Engineer: The target is a putative phage morphogenesis protein of the HK97-gp10 family, from Bacillus. Its site combines an exposed strand edge with the neighbouring helices, and the binder is an 85-residue minibinder.

Target sequence: MGAFLRIEGDMDIEKKIKEIGDRYDSVEENVLLAGGNVAKKSMKNEVPVSDIDHKHIRDDIEVFDVEVIGGKRQVAIAPGKETNWRAKFIERGTSKQPPNPFMTRAMEKAKGDIREAMRQELLKGLGL

Starting binder: QVEVRFSIKDELGPLLLAAAAKIAIRKLIKLAPKVEKKAKKLKKLADKIMKKDDKGEEADPKDVKEAEKLLDELEKVFKEQKKEQ

The predicted pose of the binder on its target:
């Protein structure tokens, strides 16, 4: 990474849109949810489902609106509180179980679709 | 805890910049014709960035940097023009 080649979209781009075209907050939410829902669907397709009668990780995967640090809004996709600990062991593996990184795999498979869904929603929401 | 996170800027940064530029140009041409030359230059850059994005290509970092500079300049005019109205 060199200073001359960095594409540093200043964190202020989103602030500039808010100041110029006063509807960005609702557009931002819709864009993040569009990408999050694609990621969630991909993750549900990749996660292993056991025969055990308990809450399955697949049914606990949700899209979360993440608290902004440094002024940037994010979305998180993760299993909820009931199953996250099991998902961690599956994703990372243990001393007795090899990793099955279903979350990583889901994101690699869906990255183009995630971006395209976000792109379409952004352009629509901004009237472009 | 395991999770995946992403933001609009990380996924769509240059497209977001180009979109902001187009919105600014649309509003400023109505309010302040004196900035027409800078607005036309920014429009060319935004269009170039959007064409690259439509093809799935990365935008030229020099175009992104110049667009950021011009957008900053036009935003200042926009704020001053709104205060006068």
């Amino acid at each position: 990474m060199g200073a001359f080649l960095r594409i540093e979209g200043d964190m202020d781009i989103e602030k500039k849109i808010k100041e110029i075209g006063d509807r960005y907050d609702s557009v931002e939410e819709n864009v993040l949810l569009a990408g999050g829902n694609v990621a969630k669907k991909s993750m549900k397709n990749e996660v292993p489902v056991s025969d055990i009668d308990h809450k399955h990780i697949r049914d606990d995967i949700e899209v979360f609106d993440v608290e902004v640090i440094g002024g940037k809004r994010q979305v998180a996709i993760a299993p909820g509180k009931e199953t996250n600990w099991r998902a961690k062991f599956i994703e990372r593996g243990t001393s007795k179980q090899p990793p099955n990184p279903f979350m990583t795999r889901a994101m690699e498979k869906a990255k183009g679709d995630i971006r395209e869904a976000m792109r379409q929603e952004l352009l629509k929401g901004l009237g472009l | 805890q395991v999770e995946v996170r992403f933001s609009i800027k990380d996924e769509l940064g240059p497209l977001l910049l180009a979109a902001a530029a187009k919105i600014a140009i649309r509003k400023l041409i109505k309010l302040a014709p004196k900035v027409e030359k800078k607005a036309k230059k920014l429009k060319k850059l935004a269009d170039k960035i959007m064409k690259k994005d439509d093809k799935g290509e990365e935008a030229d970092p020099k175009d992104v940097k110049e667009a950021e500079k011009l957008l900053d300049e036009l935003e200042k005019v926009f704020k001053e023009q709104k205060k006068e109205q």

How do they fit together?

Analyst: All structures and binding effects here are computed, not measured. The binder's short strand pairs with target V75 and I77, its first helix lies against hydrophobic residues on the target's helices, and its other helices reach charged residues around the rim.

Engineer: What comes of L to D at position 17 with F to N at position 78?

Analyst: The modelled interaction gets weaker, so the start remains the running best. Binder L17 and F78 originally rest on target I13 and I20. Polar replacements probably suit those isoleucines poorly, but the new design cannot be placed reliably, and neither mutation is isolated.

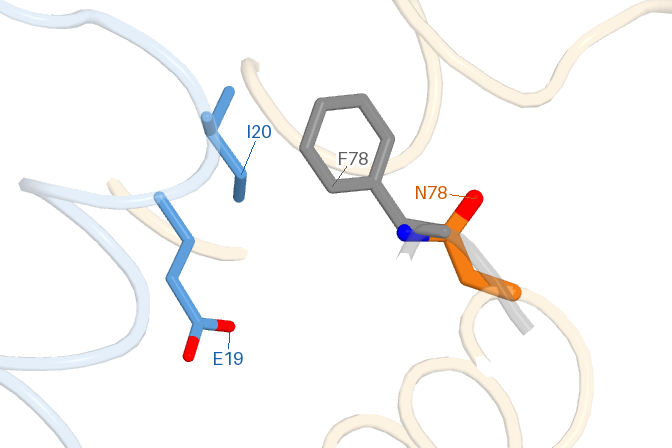
F to N at position 78 near target E19 and I20, with the old side chain gray, the new one orange and target residues blue. In every panel, a dashed line is a polar contact in that particular model; the text counts only contacts that most of the models share.

Engineer: And K to P at position 79?

Analyst: That is predicted to be neutral and is not kept. The salt bridge to target E19 goes, as does binder F78's contact with target I20. A new bridge from binder K65 to target E8 may compensate.

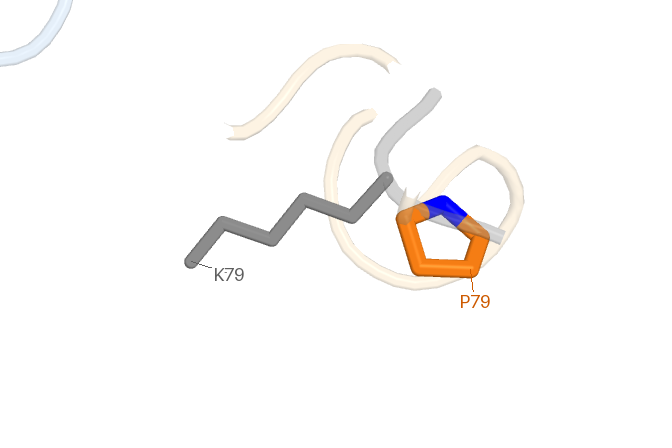
K to P at position 79, with the old binder overlaid on the new pose.

Engineer: What about S to N at position 7 with A to L at position 24?

Analyst: The modelled interaction gets stronger, and this design becomes the running best. In the first helix, L24 settles against target I20, which alanine hardly reaches. Loop residue 7 leaves target K72 and only grazes its surroundings, while binder R5 gains a salt bridge to target E67. Better hydrophobic coverage of I20 is a plausible cause, but the mutations' effects cannot be separated.

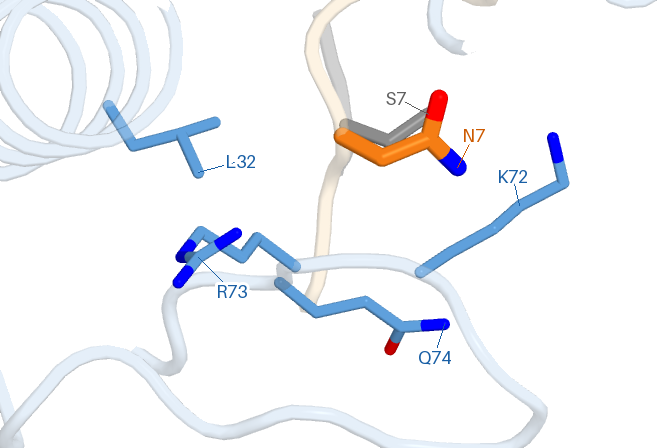
S to N at position 7, with target L32, K72, R73 and Q74.

Engineer: How does A to G at position 67 fare?

Analyst: The modelled interaction is essentially unchanged, and alanine stays. Neither residue at this third-helix position keeps a lasting contact with the target.

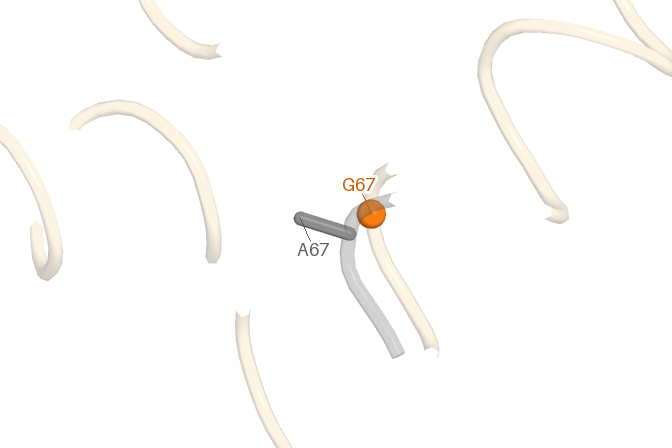
A to G at binder position 67.

Engineer: Take P to K at position 33 with K to E at position 76.

Analyst: The pair is predicted to be deleterious and is dropped. Neither helical position engages the target steadily, before or after. Binder D53 loses its salt bridges to target R115 and R119, so the effect may be indirect.

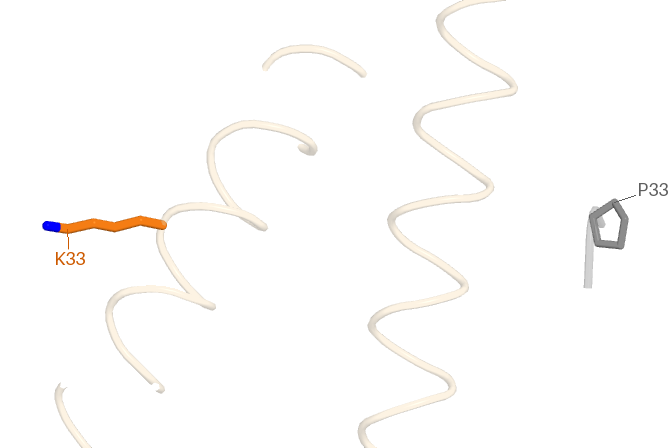
P to K at position 33, with the old binder overlaid on the new pose.

Engineer: What does K to Y at position 9 do?

Analyst: It is predicted to be neutral, so lysine stays. This first-helix residue trades a hydrogen bond to target M11's backbone for one to target E14, and its ring lies against target E14 and K72. Binder I8 loses its contact with E14, so gains and losses may cancel.

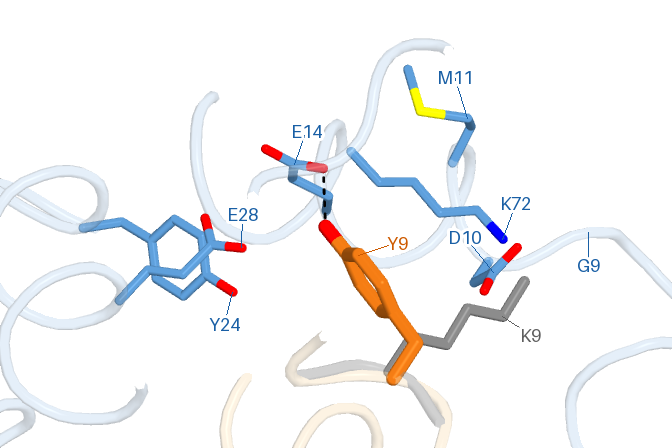
K to Y at position 9, with target M11, E14 and K72.

Engineer: And L to R at position 15 with A to M at position 19?

Analyst: The modelled interaction gets much weaker, and neither is kept. In the first helix, L15 lies against target R119 and L122, while A19 skims target L126 and L128. The new arrangement is too uncertain to interpret, though a positive charge beside R119 or crowding by methionine could be responsible.

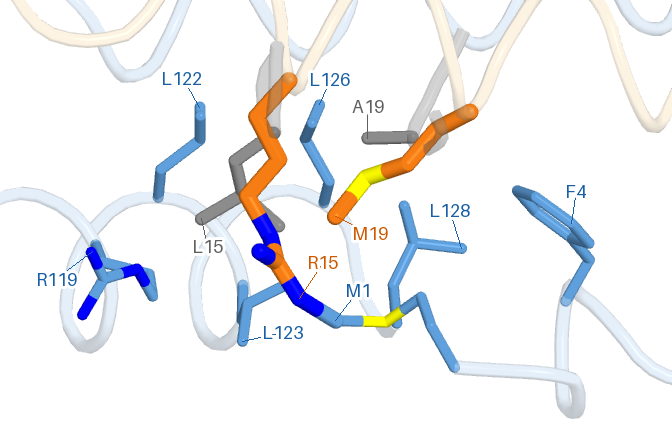
L to R at position 15 and A to M at position 19, with target R119, L122, L126 and L128.

Engineer: What about E to Y at position 75?

Analyst: This is predicted to be strongly beneficial, giving a new running best. The third-helix glutamate forms a salt bridge with target K16 but sits near the negative target E19. Tyrosine hydrogen-bonds to E19 and lies across target K16, E19 and I20. Relief of repulsion and broader packing probably outweigh the lost bridge.

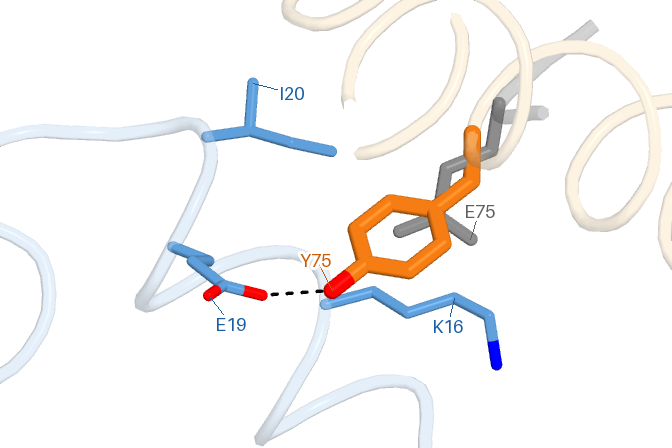
E to Y at position 75, with target K16, E19 and I20.

Engineer: How does Q to N at position 1 compare?

Analyst: The modelled interaction becomes much weaker, so glutamine stays. Both amides touch target N84 from the binder's tip. Elsewhere, binder F6 gains target L32 and binder L17 loses target I13, but the contacts do not clearly explain so large an effect.

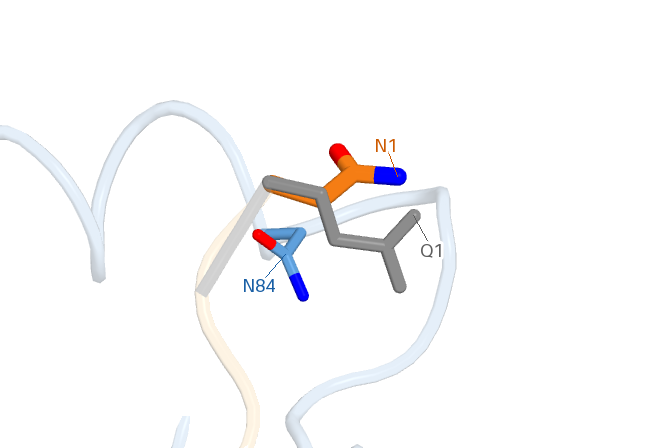
Q to N at position 1, beside target N84.

Engineer: And I to L at position 8?

Analyst: The mutation is predicted to be neutral and is not carried forward. At the start of the first helix, isoleucine touches target E28 and V31, whereas leucine touches target Y24, E28 and L122. This spot seems to accommodate either hydrophobic shape.

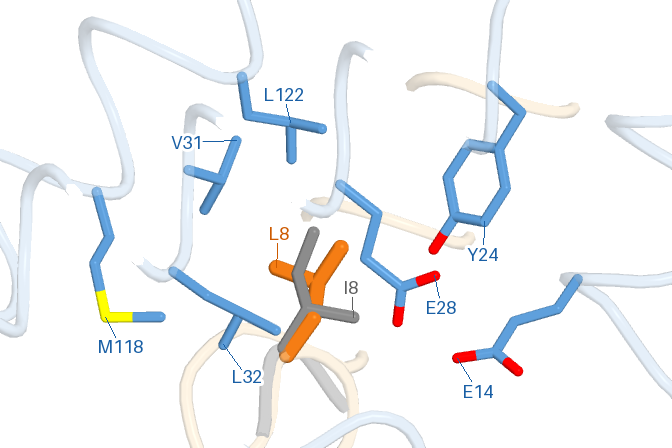
I to L at position 8, with target Y24, E28, V31 and L122.

Engineer: Suppose Q to N at position 1 comes with I to T at position 8.

Analyst: Together they are predicted to be strongly deleterious, and the running best stands. Binder T8 hydrogen-bonds to target E28 but gives up target V31, while binder N1 still touches target N84. The position 1 mutation has a large predicted cost alone, so threonine cannot be singled out.

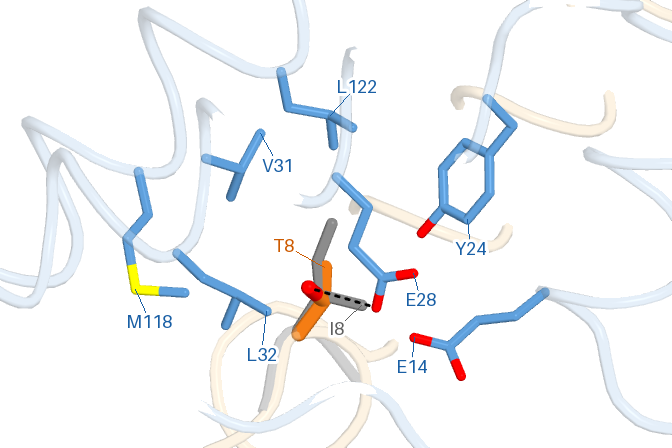
I to T at position 8, with target Y24, E28 and V31.

Engineer: What follows from E to I at position 58 with K to A at position 79?

Analyst: A much weaker modelled interaction, so both are dropped. Loop residue 58 loses a faint contact with target A3, and residue 79 loses its salt bridge to target E19. Proline removes that bridge without a predicted cost in an earlier design, so its loss may not be the whole explanation.

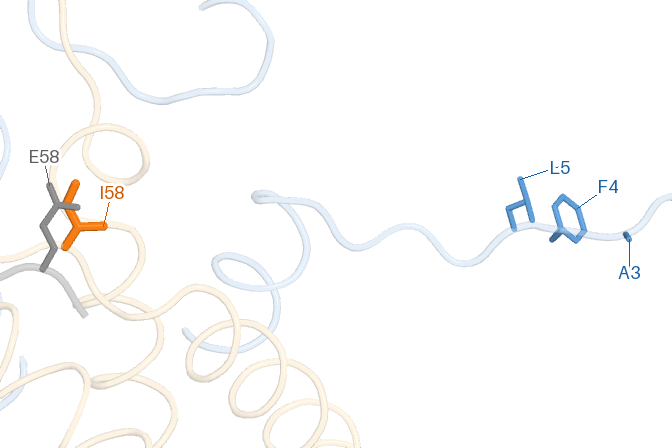
E to I at position 58, with target A3, F4 and L5.

Engineer: What about D to N at position 72?

Analyst: It is predicted to be strongly deleterious, and aspartate stays. From the third helix, D72 forms a salt bridge with target K16, whereas asparagine merely brushes target M11 and K16. The side chains are similar in size, which points to the charge as what matters.

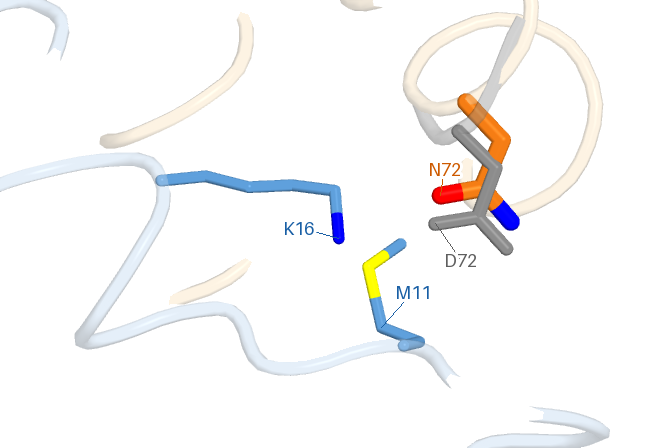
D to N at position 72, with target M11 and K16.

Engineer: And F to M at position 6 with A to E at position 59?

Analyst: The modelled interaction weakens, and neither is kept. On the binder's strand, methionine preserves the backbone hydrogen bond to target V75 but loses the ring's contacts with target I77 and M118, suggesting a poorer fit. Loop residue 59 has no stable target contact either way.

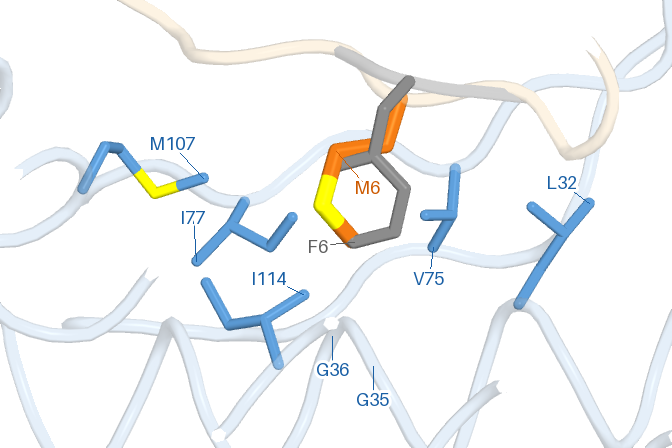
F to M at position 6, with target G35, V75, I77, M107 and I114.

Engineer: How does Q to E at position 1 fare?

Analyst: That mutation is predicted to be highly deleterious and is discarded. Glutamate still touches target N84, so the contacts offer no explanation. The predictions prefer glutamine to both a shorter amide and a similarly sized acid.

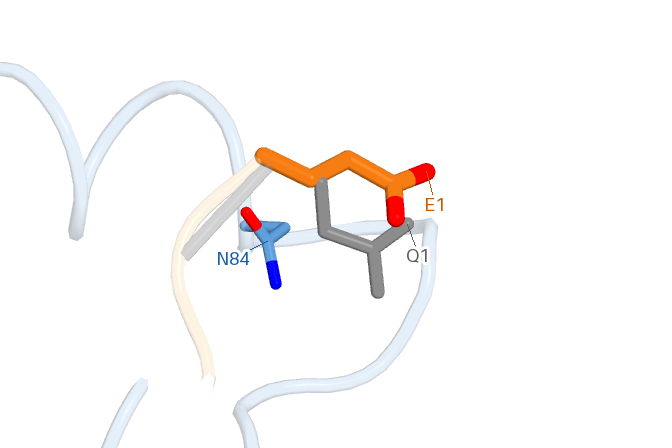
Q to E at position 1, beside target N84.

Engineer: What does F to M at position 6 do alone?

Analyst: The modelled interaction gets much weaker, so F6 stays. Backbone pairing survives, but contacts with target I77 and M107 go. Both methionine designs lose I77, suggesting that a broad, rigid ring fills this hydrophobic pocket better than a flexible chain. The contacts do not explain why the design with binder E59 suffers less.

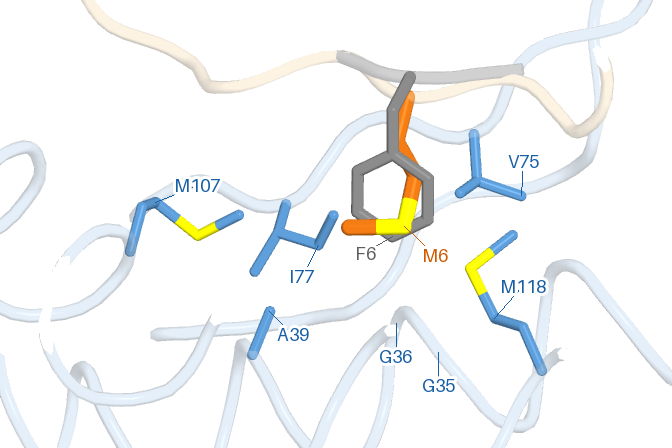
F to M at position 6, with target V75, I77, M107 and M118.

Engineer: Take E to R at position 58 with E to R at position 68.

Analyst: These are predicted to be deleterious together and are not kept. In the third helix, R68 gains a salt bridge to target D10 but gives up glutamate's packing against target I7 and M11. Residue 58 no longer grazes target A3. The new bridge apparently does not repay the losses, though either mutation could be responsible.

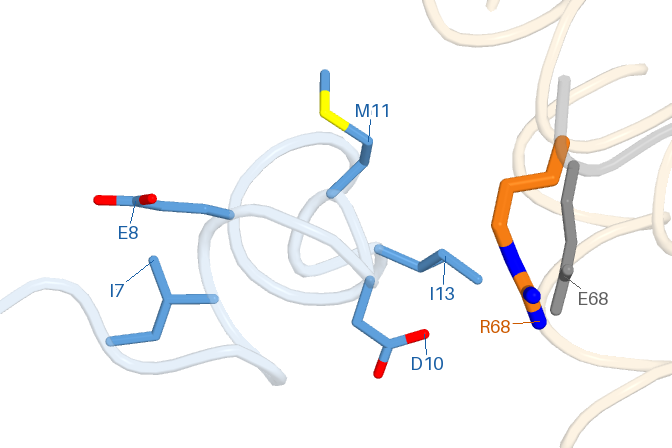
E to R at position 68, with target I7, D10 and M11.

Engineer: What about A to G at position 20 with E to Q at position 68?

Analyst: The running best stands, because the modelled interaction becomes far weaker. Binder Q68 retains target I7 and M11 and adds a hydrogen bond to target E8's backbone. Binder G20 hardly reaches target I17, where alanine's methyl group rests. Glycine may also loosen the first helix, but its effect is not isolated.

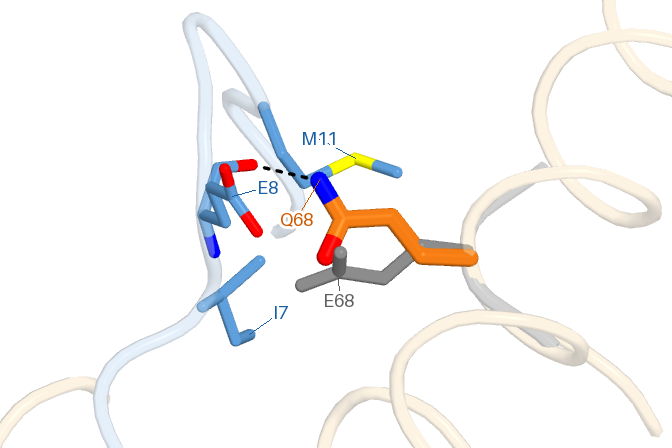
E to Q at position 68, with target I7, E8 and M11.

Engineer: And L to W at position 15 with D to V at position 53?

Analyst: The combination is predicted to be strongly deleterious and is dropped. Tryptophan keeps target R119 and L122 and adds L123, but binder L12 loses target R115 and L122. In the second helix, valine removes the salt bridges to target R115 and R119. Lost charge pairing and disturbed packing could both contribute.

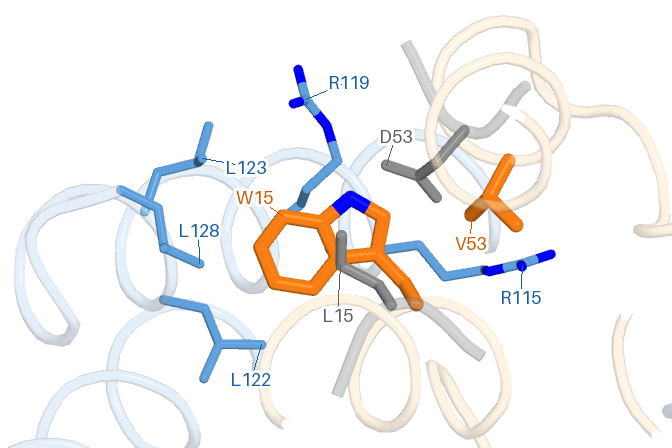
L to W at position 15 and D to V at position 53, with target R115, R119, L122 and L123.

Engineer: Which design is best overall?

Analyst: The one carrying S to N at position 7, A to L at position 24 and E to Y at position 75. Its modelled interaction is much stronger than the starting design's, and its interface is predicted with confidence.

Final binder: QVEVRFNIKDELGPLLLAAAAKILIRKLIKLAPKVEKKAKKLKKLADKIMKKDDKGEEADPKDVKEAEKLLDELYKVFKEQKKEQ

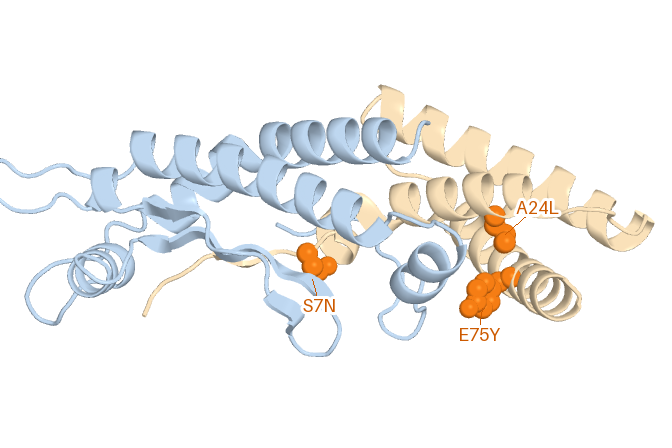
The whole final complex, with the target pale blue, the binder pale orange and side chains that differ from the start as orange spheres.

Engineer: So what does this target want from a binder?

Analyst: The predictions favor a strand that pairs with target V75 and I77, with aromatic F6 in the adjoining pocket and glutamine at binder position 1. Along the first helix, they favor hydrophobic side chains: binder L12 and L15 against target L122, binder L16 and L17 against target I13, and binder A20 against target I17. Position 8 accepts isoleucine or leucine. Target I20 is covered by binder I23, L24, Y75 and F78, and the clearest single gain is the tyrosine, which also hydrogen-bonds to target E19.

At the rim, the predictions favor acids facing the target's basic residues: binder D72 at target K16 and, on less direct evidence, binder D53 at target R115 and R119. They disfavor an acid at position 75 beside target E19, a neutral amide at position 72, methionine at position 6, and asparagine or glutamate at position 1. Paired mutations also suggest avoiding charged or polar residues on the hydrophobic face, and glycine where a methyl group meets the target.